User: The target is endoribonuclease YbeY from Betaproteobacteria: MINPLSVPNYSLEITLQFSSPTLQKKWAPKLPIRRVKKWVQSSLEGPAEFTLLFVGNAQSRKLNQTYRNQDHATNVLTFSLDLPSSKNPKTCADLIFCIPVINQEARAQKKDPIKHLTHLIIHGVLHAQGYDHENTKQASDGKPRNRYLKKTGY
The starting nanobody is: QVQLQESGGGLVQAGDSLRLSCTTSGSIFDFRTMGWFRQAPGEEREFGASINSFNNTNYADSVKGRFTISRDNAKNTVYLQMNSLKAEDTAVYYCAASRLLSSRSAERYDYWGQGTQVTVSS

Computed backbone of the complex, before any changes:
């Protein structure tokens, strides 16, 4: 085995953003950046830069309509940017989470909403790094790619 | 096609304030971030500040508290208000646009202005 027992700490930049001050006031204390980074770091396969944006129904619906031509809110939208770079390739993605949909899903599954959101964050990060079962190549032209992590009870 | 034009650079004294403007043409969608980078002679381009279409901002530690990024969508303009300027702020300042909500890496910005010189004398 040529891999050491210690795992390298890949470079990680995470930005948490909220689409309104109301969402930020309510949810930012529940998502301390140090804890979010810890969970995401354990799922990295290389250097990464992620923006996690938390939105309401109207903004999720607008984004889903604009980029997927679907006029309804959805739990998570993923937009990846894989630019060819001869120097420092890394995963860059925006993950857009619809808080009301996620809360409804957590209630239906009798789960804690923060635990459900954490699960979706981890799956979104894995998906942005190319961990899907189809292993299809992502667009490399820099345009947003509308991806849906998992159909889990729209 | 997005085109960016900076203005407002110049020569000022340490402690002065200066406001840079970046006028954009073309489409700015919800998923675009506007940023300001700077490059001193002989140095690599450095992230300064960014603002996205949700008004979320990000600042480099070296400018936090002194610089403020803002935008006026009606005028398709992004501003960088620079207060308490120091000699080390001397650089060419570039306006840039990214298709991501946030990015501090210059490689992730696809559209760049020509740059405007800011010189701070002591």
């Amino acid at each position: 085995m040529i891999n050491p027992l210690s795992v390298p700490n890949y470079s990680l930049e995470i930005t948490l953003q909220f689409s309104s001050p109301t969402l930020q006031k309510k949810w930012a204390p529940k998502l301390p950046i140090r804890r979010v980074k810890k969970w995401v770091q354990s799922s990295l396969e290389g250097p990464a830069e992620f923006t996690l944006l938390f939105v309401g129904n109207a903004q999720s619906r607008k984004l889903n309509q604009t980029y997927r031509n679907q006029d309804h809110a959805t739990n998570v939208l993923t937009f990846s940017l894989d630019l060819p770079s001869s120097k420092n390739p890394k995963t860059c993605a925006d993950l857009i989470f619809c808080i009301p949909v996620i809360n409804q899903e957590a209630r239906a599954q009798k789960k804690d909403p923060i635990k459900h959101l954490t699960h979706l964050i981890i799956h979104g990060v894995l998906h942005a790094q190319g961990y899907d079962h189809e292993n299809t190549k992502q667009a490399s032209d820099g345009k947003p790619r509308n991806r849906y992590l998992k159909k889990t009870g729209y | 096609q997005v085109q960016l034009q900076e203005s407002g650079g110049g020569l000022v004294q340490a402690g002065d304030s200066l406001r840079l403007s970046c006028t954009t043409s073309g489409s700015i969608f919800d998923f675009r971030t506007m940023g300001w980078f700077r490059q001193a002679p002989g140095e690599e381009r450095e992230f300064g500040a960014s603002i996205n279409s949700f008004n979320n901002t990000n600042y480099a530690d070296s400018v936090k508290g002194r610089f403020t990024i803002s935008r006026d969508n009606a005028k398709n303009t992004v501003y960088l208000q620079m207060n308490s300027l120091k000699a080390e702020d001397t650089a060419v300042y570039y306006c840039a646009a990214s298709r991501l909500l946030s990015s501090r890496s210059a490689e992730r910005y696809d559209y760049w202005g020509q740059g405007t010189q800011v010189t701070v004398s002591s």
How does it sit?

Model: The structures and binding outcomes here are all predictions, with no measurements behind them. In the nanobody's CDR1, Asp30 forms a salt bridge with target Lys62, and Phe31 rests against target Leu63, Tyr67, Phe79 and Ile96. CDR2 covers target Gln17, Ser19 and Leu53. CDR3 lies across the target strands bearing Glu49, Thr51 and Asp94 and reaches the loop carrying Leu81 and Leu83. Numbering is sequential along each chain. Each round makes substitutions in the template, the best nanobody so far, and is judged against it.

User: What about Leu100 to Phe, Leu101 to Gly and Ser103 to Asp?

Model: In CDR3, Leu100 touches target Leu81 and Asp94, Leu101 touches target Thr51, Leu53 and Asp94, and Ser103 hydrogen-bonds to target Glu49. Predicted affinity decreases sharply, and no reliable pose emerges. Glycine may sacrifice packing and aspartate may repel Glu49, but their effects cannot be separated.

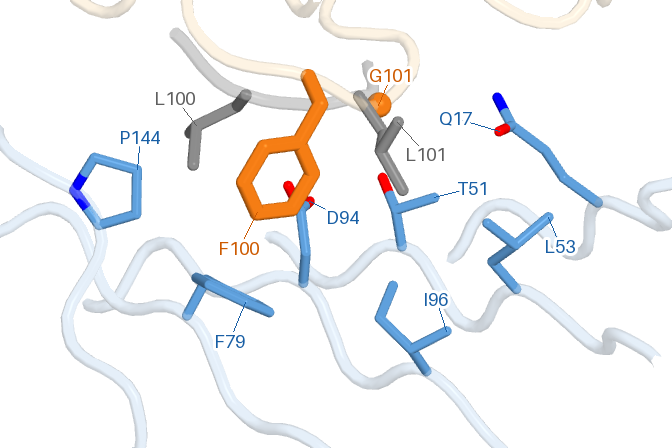
Leu100 to Phe and Leu101 to Gly are overlaid on the template's pose near target Thr51, Leu53 and Asp94, with old side chains gray, new ones orange and target residues blue. Only one of the repeated predictions is pictured each time, with dashes for its possible hydrogen bonds; the text follows the consensus of the predictions, so the two can differ.

User: And Asp110 to Glu?

Model: This CDR3 aspartate has no stable target contact. The variant is predicted to bind more tightly and becomes the template. The pose shifts, and the longer Glu110 just grazes target Leu81 and Gly142, which hardly explains the gain.

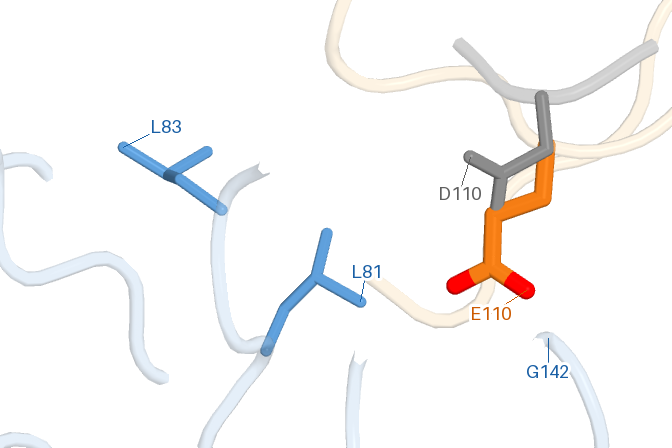
Asp110 to Glu appears beside target Leu81, Leu83 and Gly142.

User: What does Asn55 to Gly do?

Model: Asn55, in CDR2, has no consistent partner on the target. The predicted effect is negative. Glycine has no partner either, though the pose moves and nanobody Phe31 picks up target Thr66. Extra loop flexibility might be the cost.

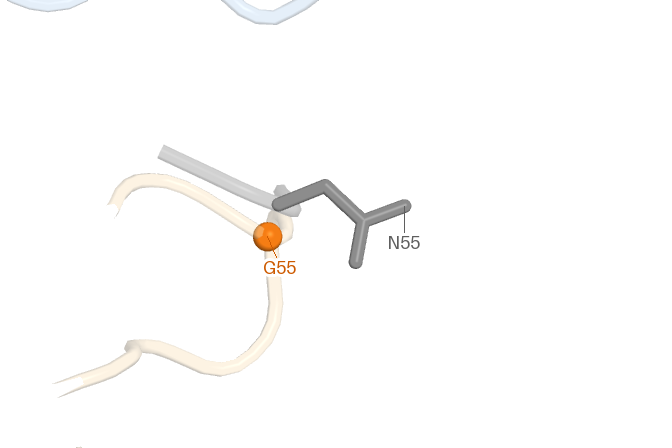
Asn55 to Gly is shown with no target residue nearby.

User: How about Asn52 to Leu?

Model: Asn52 in CDR2 hydrogen-bonds to target Gln17. This variant is expected to be a much weaker binder. It cannot be placed confidently, plausibly because leucine, though similar in size, has no amide to pair with Gln17.

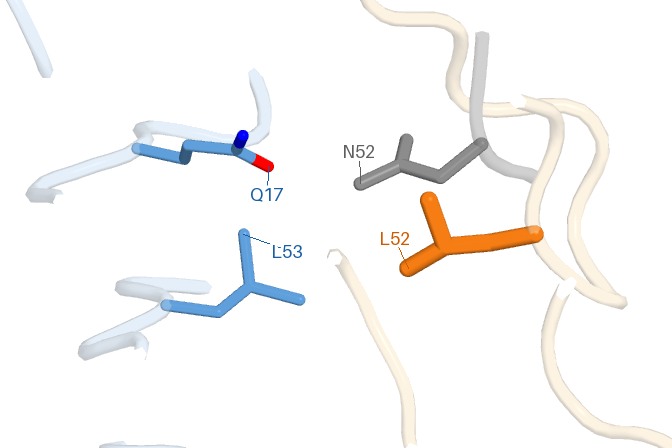
Asn52 to Leu is drawn with target Gln17 and Leu53.

User: And Arg108 to Phe?

Model: Arg108 in CDR3 forms a salt bridge with target Glu49, touches target Cys92 and sits near the similarly charged target Lys90. The variant is inferior by the score. The ring meets target Leu81, Leu83, Lys90 and Cys92, and nanobody Ser105 gains hydrogen bonds to target Glu49 and Lys90. These apparently fail to make up for the salt bridge.

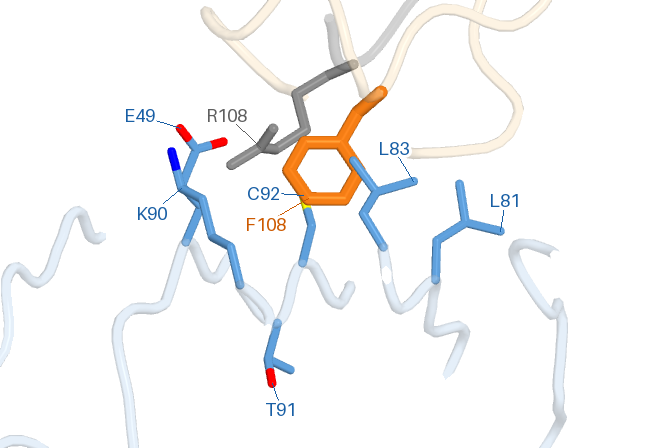
Arg108 to Phe sits among target Glu49, Leu81, Leu83, Lys90 and Cys92.

User: What about Asn58 to Glu, Ser102 to Arg and Ser105 to Arg?

Model: Asn58 in CDR2 and Ser105 in CDR3 lack steady contacts, while Ser102 skims target Thr15, Gln17, Glu49 and Thr51. Predicted affinity increases, and all three substitutions enter the template. Arg102 forms a salt bridge with target Glu13 and a hydrogen bond with target Thr15. Nanobody Glu58 brushes that threonine, and Arg105 stays free. The new polar contacts may help, but no substitution can take sole credit.

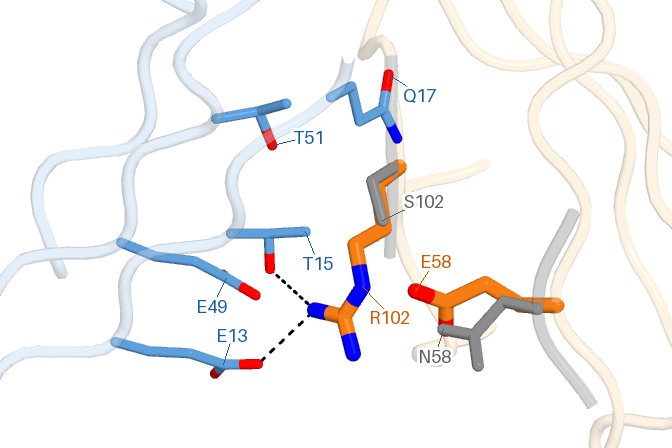
Ser102 to Arg and Asn58 to Glu appear with target Glu13, Thr15 and Gln17.

User: How does Asn52 to Gln fare?

Model: Asn52 still hydrogen-bonds to target Gln17. The variant is predicted to bind more weakly. Gln52 only grazes that partner, the pose shifts, and nanobody Phe54 and Asn56 lose packing, despite new contacts elsewhere. Taken with leucine, this suggests that both the amide and its reach matter.

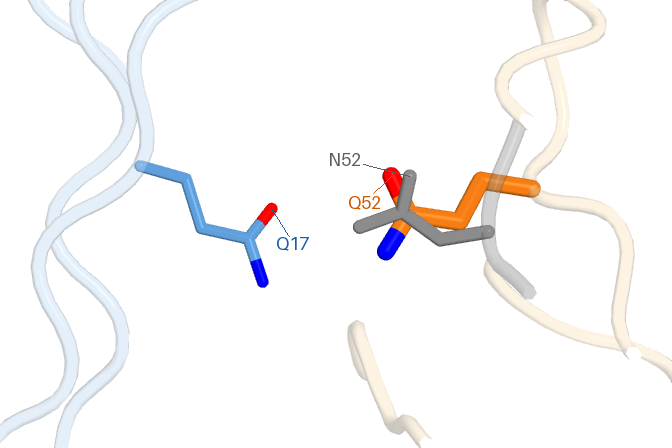
Asn52 to Gln is shown beside target Gln17.

User: And Leu100 to Arg, Arg102 to Asn and Arg108 to Ile?

Model: Leu100 lies against target Leu81 and Cys92, while Arg102 and Arg108 pair with target Glu13 and Glu49 respectively. The predicted effect is strongly negative. In a shifted pose, Arg100 forms a salt bridge with target Asp94, Asn102 hydrogen-bonds to target Thr15 and Glu49, and Ile108 touches target Leu81. These may not offset the lost salt bridges and a charge placed against a nonpolar patch.

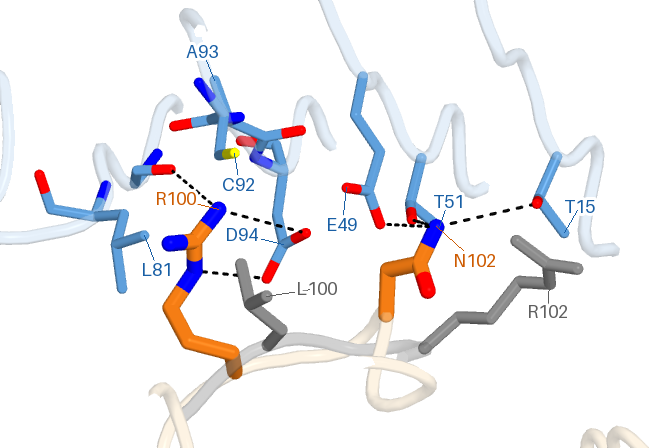
Leu100 to Arg and Arg102 to Asn appear with target Thr15, Glu49, Leu81 and Asp94.

User: What of Glu58 to Pro, Leu101 to Phe and Arg108 to Lys?

Model: Glu58 brushes target Thr15, Leu101 nestles among target Thr51, Leu53, Asp94 and Ile96, and Arg108 pairs with target Glu49. A far weaker binder is expected, with no dependable pose. Phenylalanine might crowd the leucine's site, or proline might distort the backbone.

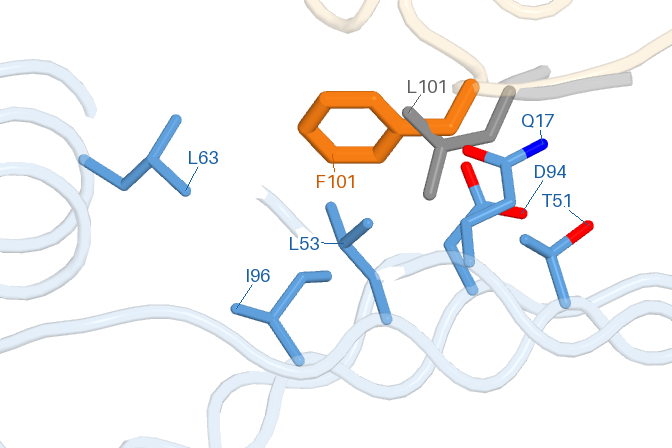
Leu101 to Phe is drawn among target Thr51, Leu53, Asp94 and Ile96.

User: How about Asp30 to Ser, Phe54 to Val and Leu100 to Phe?

Model: Asp30 now only grazes target Tyr67, Phe54 in CDR2 covers target Leu53, Gln59 and Leu63, and Leu100 meets target Leu81 and Cys92. The variant is far inferior by the score. The pose moves, with Ser30 skimming target Lys62, Val54 touching target Ser19 and Leu53, and Phe100 meeting target Phe79 and Leu81. Valine may be too short to reach the target helix.

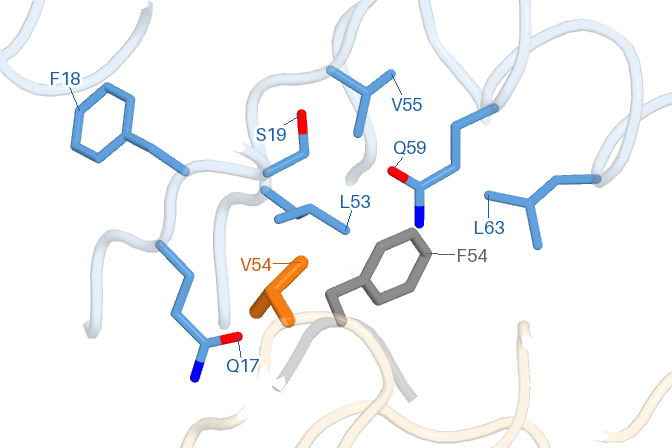
Phe54 to Val appears with target Ser19, Leu53, Gln59 and Leu63.

User: And Leu101 to Glu?

Model: Besides packing among target Thr51, Leu53 and Ile96, Leu101 hydrogen-bonds through its backbone to target Asp94. Predicted affinity decreases steeply. No pose is trustworthy, but a carboxylate probably suits neither the site's hydrophobic side chains nor its aspartate.

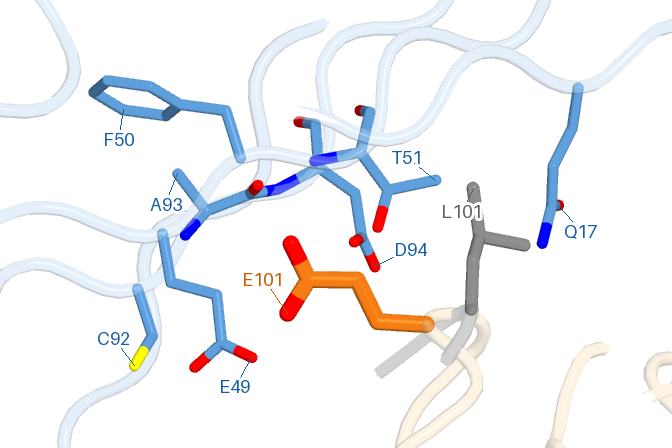
Leu101 to Glu is overlaid on the template's pose near target Glu49, Thr51 and Asp94.

User: What about Phe31 to Asp, Asn56 to Leu and Glu107 to Met?

Model: Asn56 in CDR2 rests on target Gln17, while Phe31 and CDR3's Glu107 currently lack stable contacts. The variant is predicted to bind much more weakly and cannot be placed reliably. Losing an amide beside Gln17 may contribute, though the cause is unresolved.

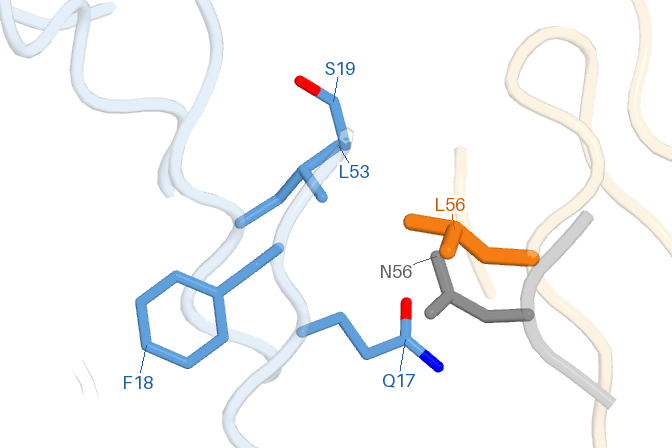
Asn56 to Leu is shown with target Gln17, Phe18 and Ser19.

User: And Phe54 to Met, Glu58 to Phe and Arg102 to Lys?

Model: Phe54 covers target Leu53, Gln59 and Leu63, Glu58 skims target Thr15, and Arg102 engages target Glu13 and Thr15. The predicted effect is heavily negative. Without a credible pose, losing the ring at 54 is only one possible reason.

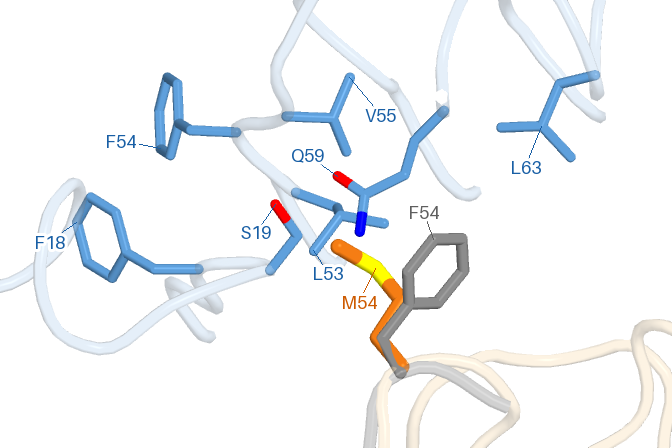
Phe54 to Met is overlaid on the template's pose near target Leu53, Gln59 and Leu63.

User: What of Phe54 to Thr, Asn56 to Thr and Arg108 to Leu?

Model: Phe54 holds that same patch, Asn56 touches target Gln17, and Arg108 contacts target Glu49 and Cys92. Predicted affinity decreases greatly. Both threonines contact target Gln17, Leu108 meets target Leu83 and Cys92, and nanobody Arg105 takes over the salt bridge. Thr54 keeps target Leu53 but misses the helix, again suggesting that the ring matters.

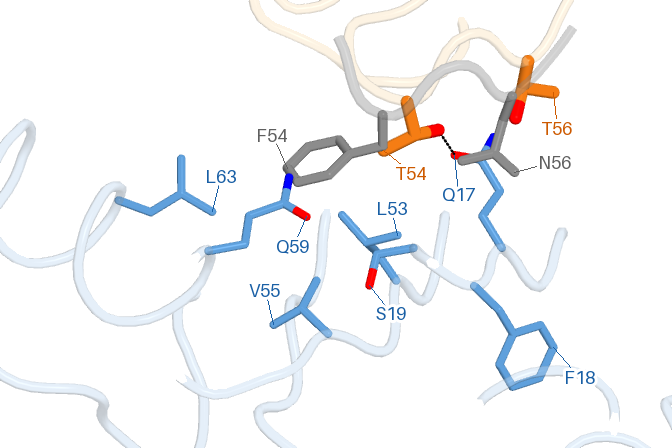
Phe54 to Thr and Asn56 to Thr appear with target Gln17, Leu53 and Leu63.

User: How about Leu100 to Phe, Arg102 to Ser and Arg104 to Thr?

Model: Leu100 touches target Leu81 and Cys92, Arg102 engages target Glu13 and Thr15, and Arg104, also in CDR3, has no lasting partner. The variant is superior by the score and becomes the template. Phe100 adds target Leu83, Ser102 makes only glancing contacts, and Thr104 stays free. Nanobody Phe54 gains target Val55, and Leu101 gains a backbone hydrogen bond to target Gln17. Broader packing may outweigh the lost salt bridge, and the earlier losses with Phe100 may reflect its companion substitutions.

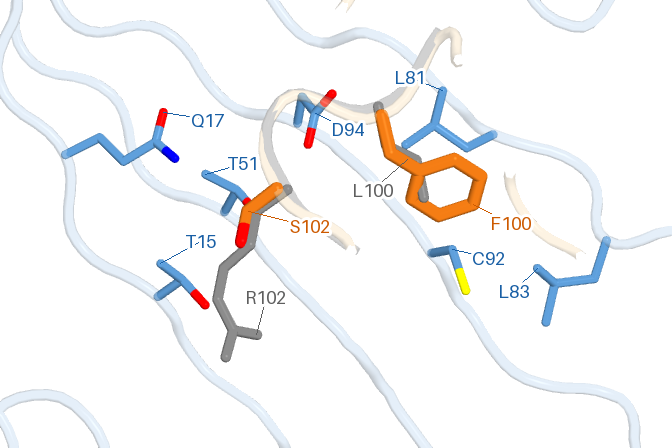
Leu100 to Phe and Arg102 to Ser are drawn with target Thr15, Leu81, Leu83 and Cys92.

User: And Asp30 to Ser, Arg32 to Tyr and Glu107 to Ser?

Model: The two CDR1 residues have no regular contacts, and Glu107 grazes target Pro84. A weaker binder is expected. None of the replacements engages the target steadily, and nanobody Arg105 gains a salt bridge with target Glu49, so the contacts leave the loss unexplained.

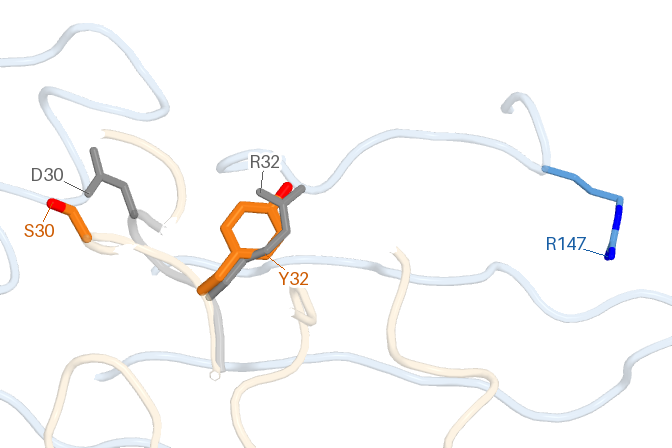
Arg32 to Tyr and Asp30 to Ser appear with target Arg147.

User: What does Asp30 to Ser do alone?

Model: Asp30 still lacks a steady partner. Predicted affinity decreases. Serine finds no partner either, while nanobody Leu101 gains target Ile96 and Arg105 pairs with target Glu49. Aspartate is favored for reasons the contacts do not reveal.

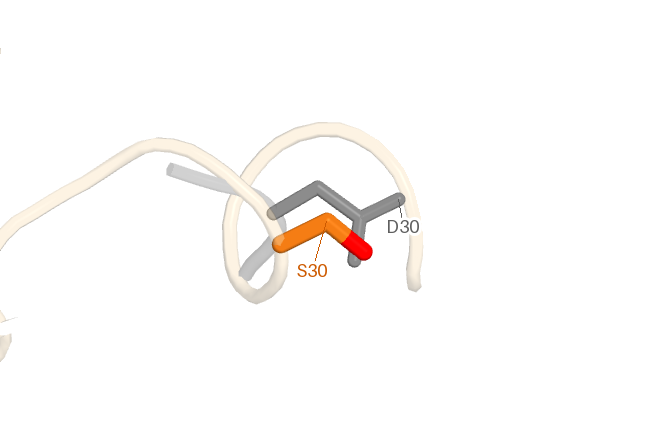
Asp30 to Ser is shown with no target residue nearby.

User: Which design is best overall, and what does this target want?

Model: The best carries Asn58 to Glu, Leu100 to Phe, Arg104 to Thr, Ser105 to Arg and Asp110 to Glu, with position 102 back to serine. It is predicted to bind far more tightly than the start, with a confidently modelled interface.
Its sequence is: QVQLQESGGGLVQAGDSLRLSCTTSGSIFDFRTMGWFRQAPGEEREFGASINSFNNTEYADSVKGRFTISRDNAKNTVYLQMNSLKAEDTAVYYCAASRFLSSTRAERYEYWGQGTQVTVSS

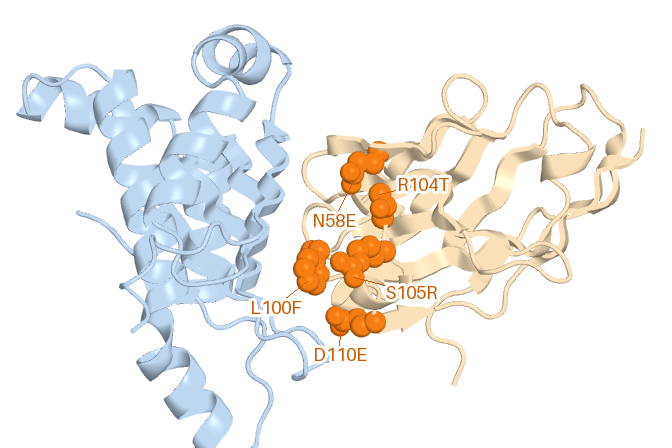
The whole complex shows the target in pale blue and the nanobody in pale orange, with side chains that differ from the start as orange spheres.

The predictions favor hydrophobic anchors flanked by well-placed polar groups. Nanobody Leu101 fits against target Thr51 and Leu53, its backbone bonding to target Gln17 and Asp94. Aromatic rings cover three patches: Phe54 on target Leu53, Val55, Gln59 and Leu63, Phe100 on target Leu81, Leu83 and Cys92, and Phe31 on target Leu63 and Tyr67. The short amides of nanobody Asn52 and Asn56 suit target Gln17, and Arg108 supplies a positive charge for target Glu49. The predictions argue against an acid at 101, a longer or nonpolar side chain at 52, trading the charge at 108 for packing and, less certainly, removing the ring at 54. They also favor keeping nanobody Asp30 and Asn55, even without steady contacts.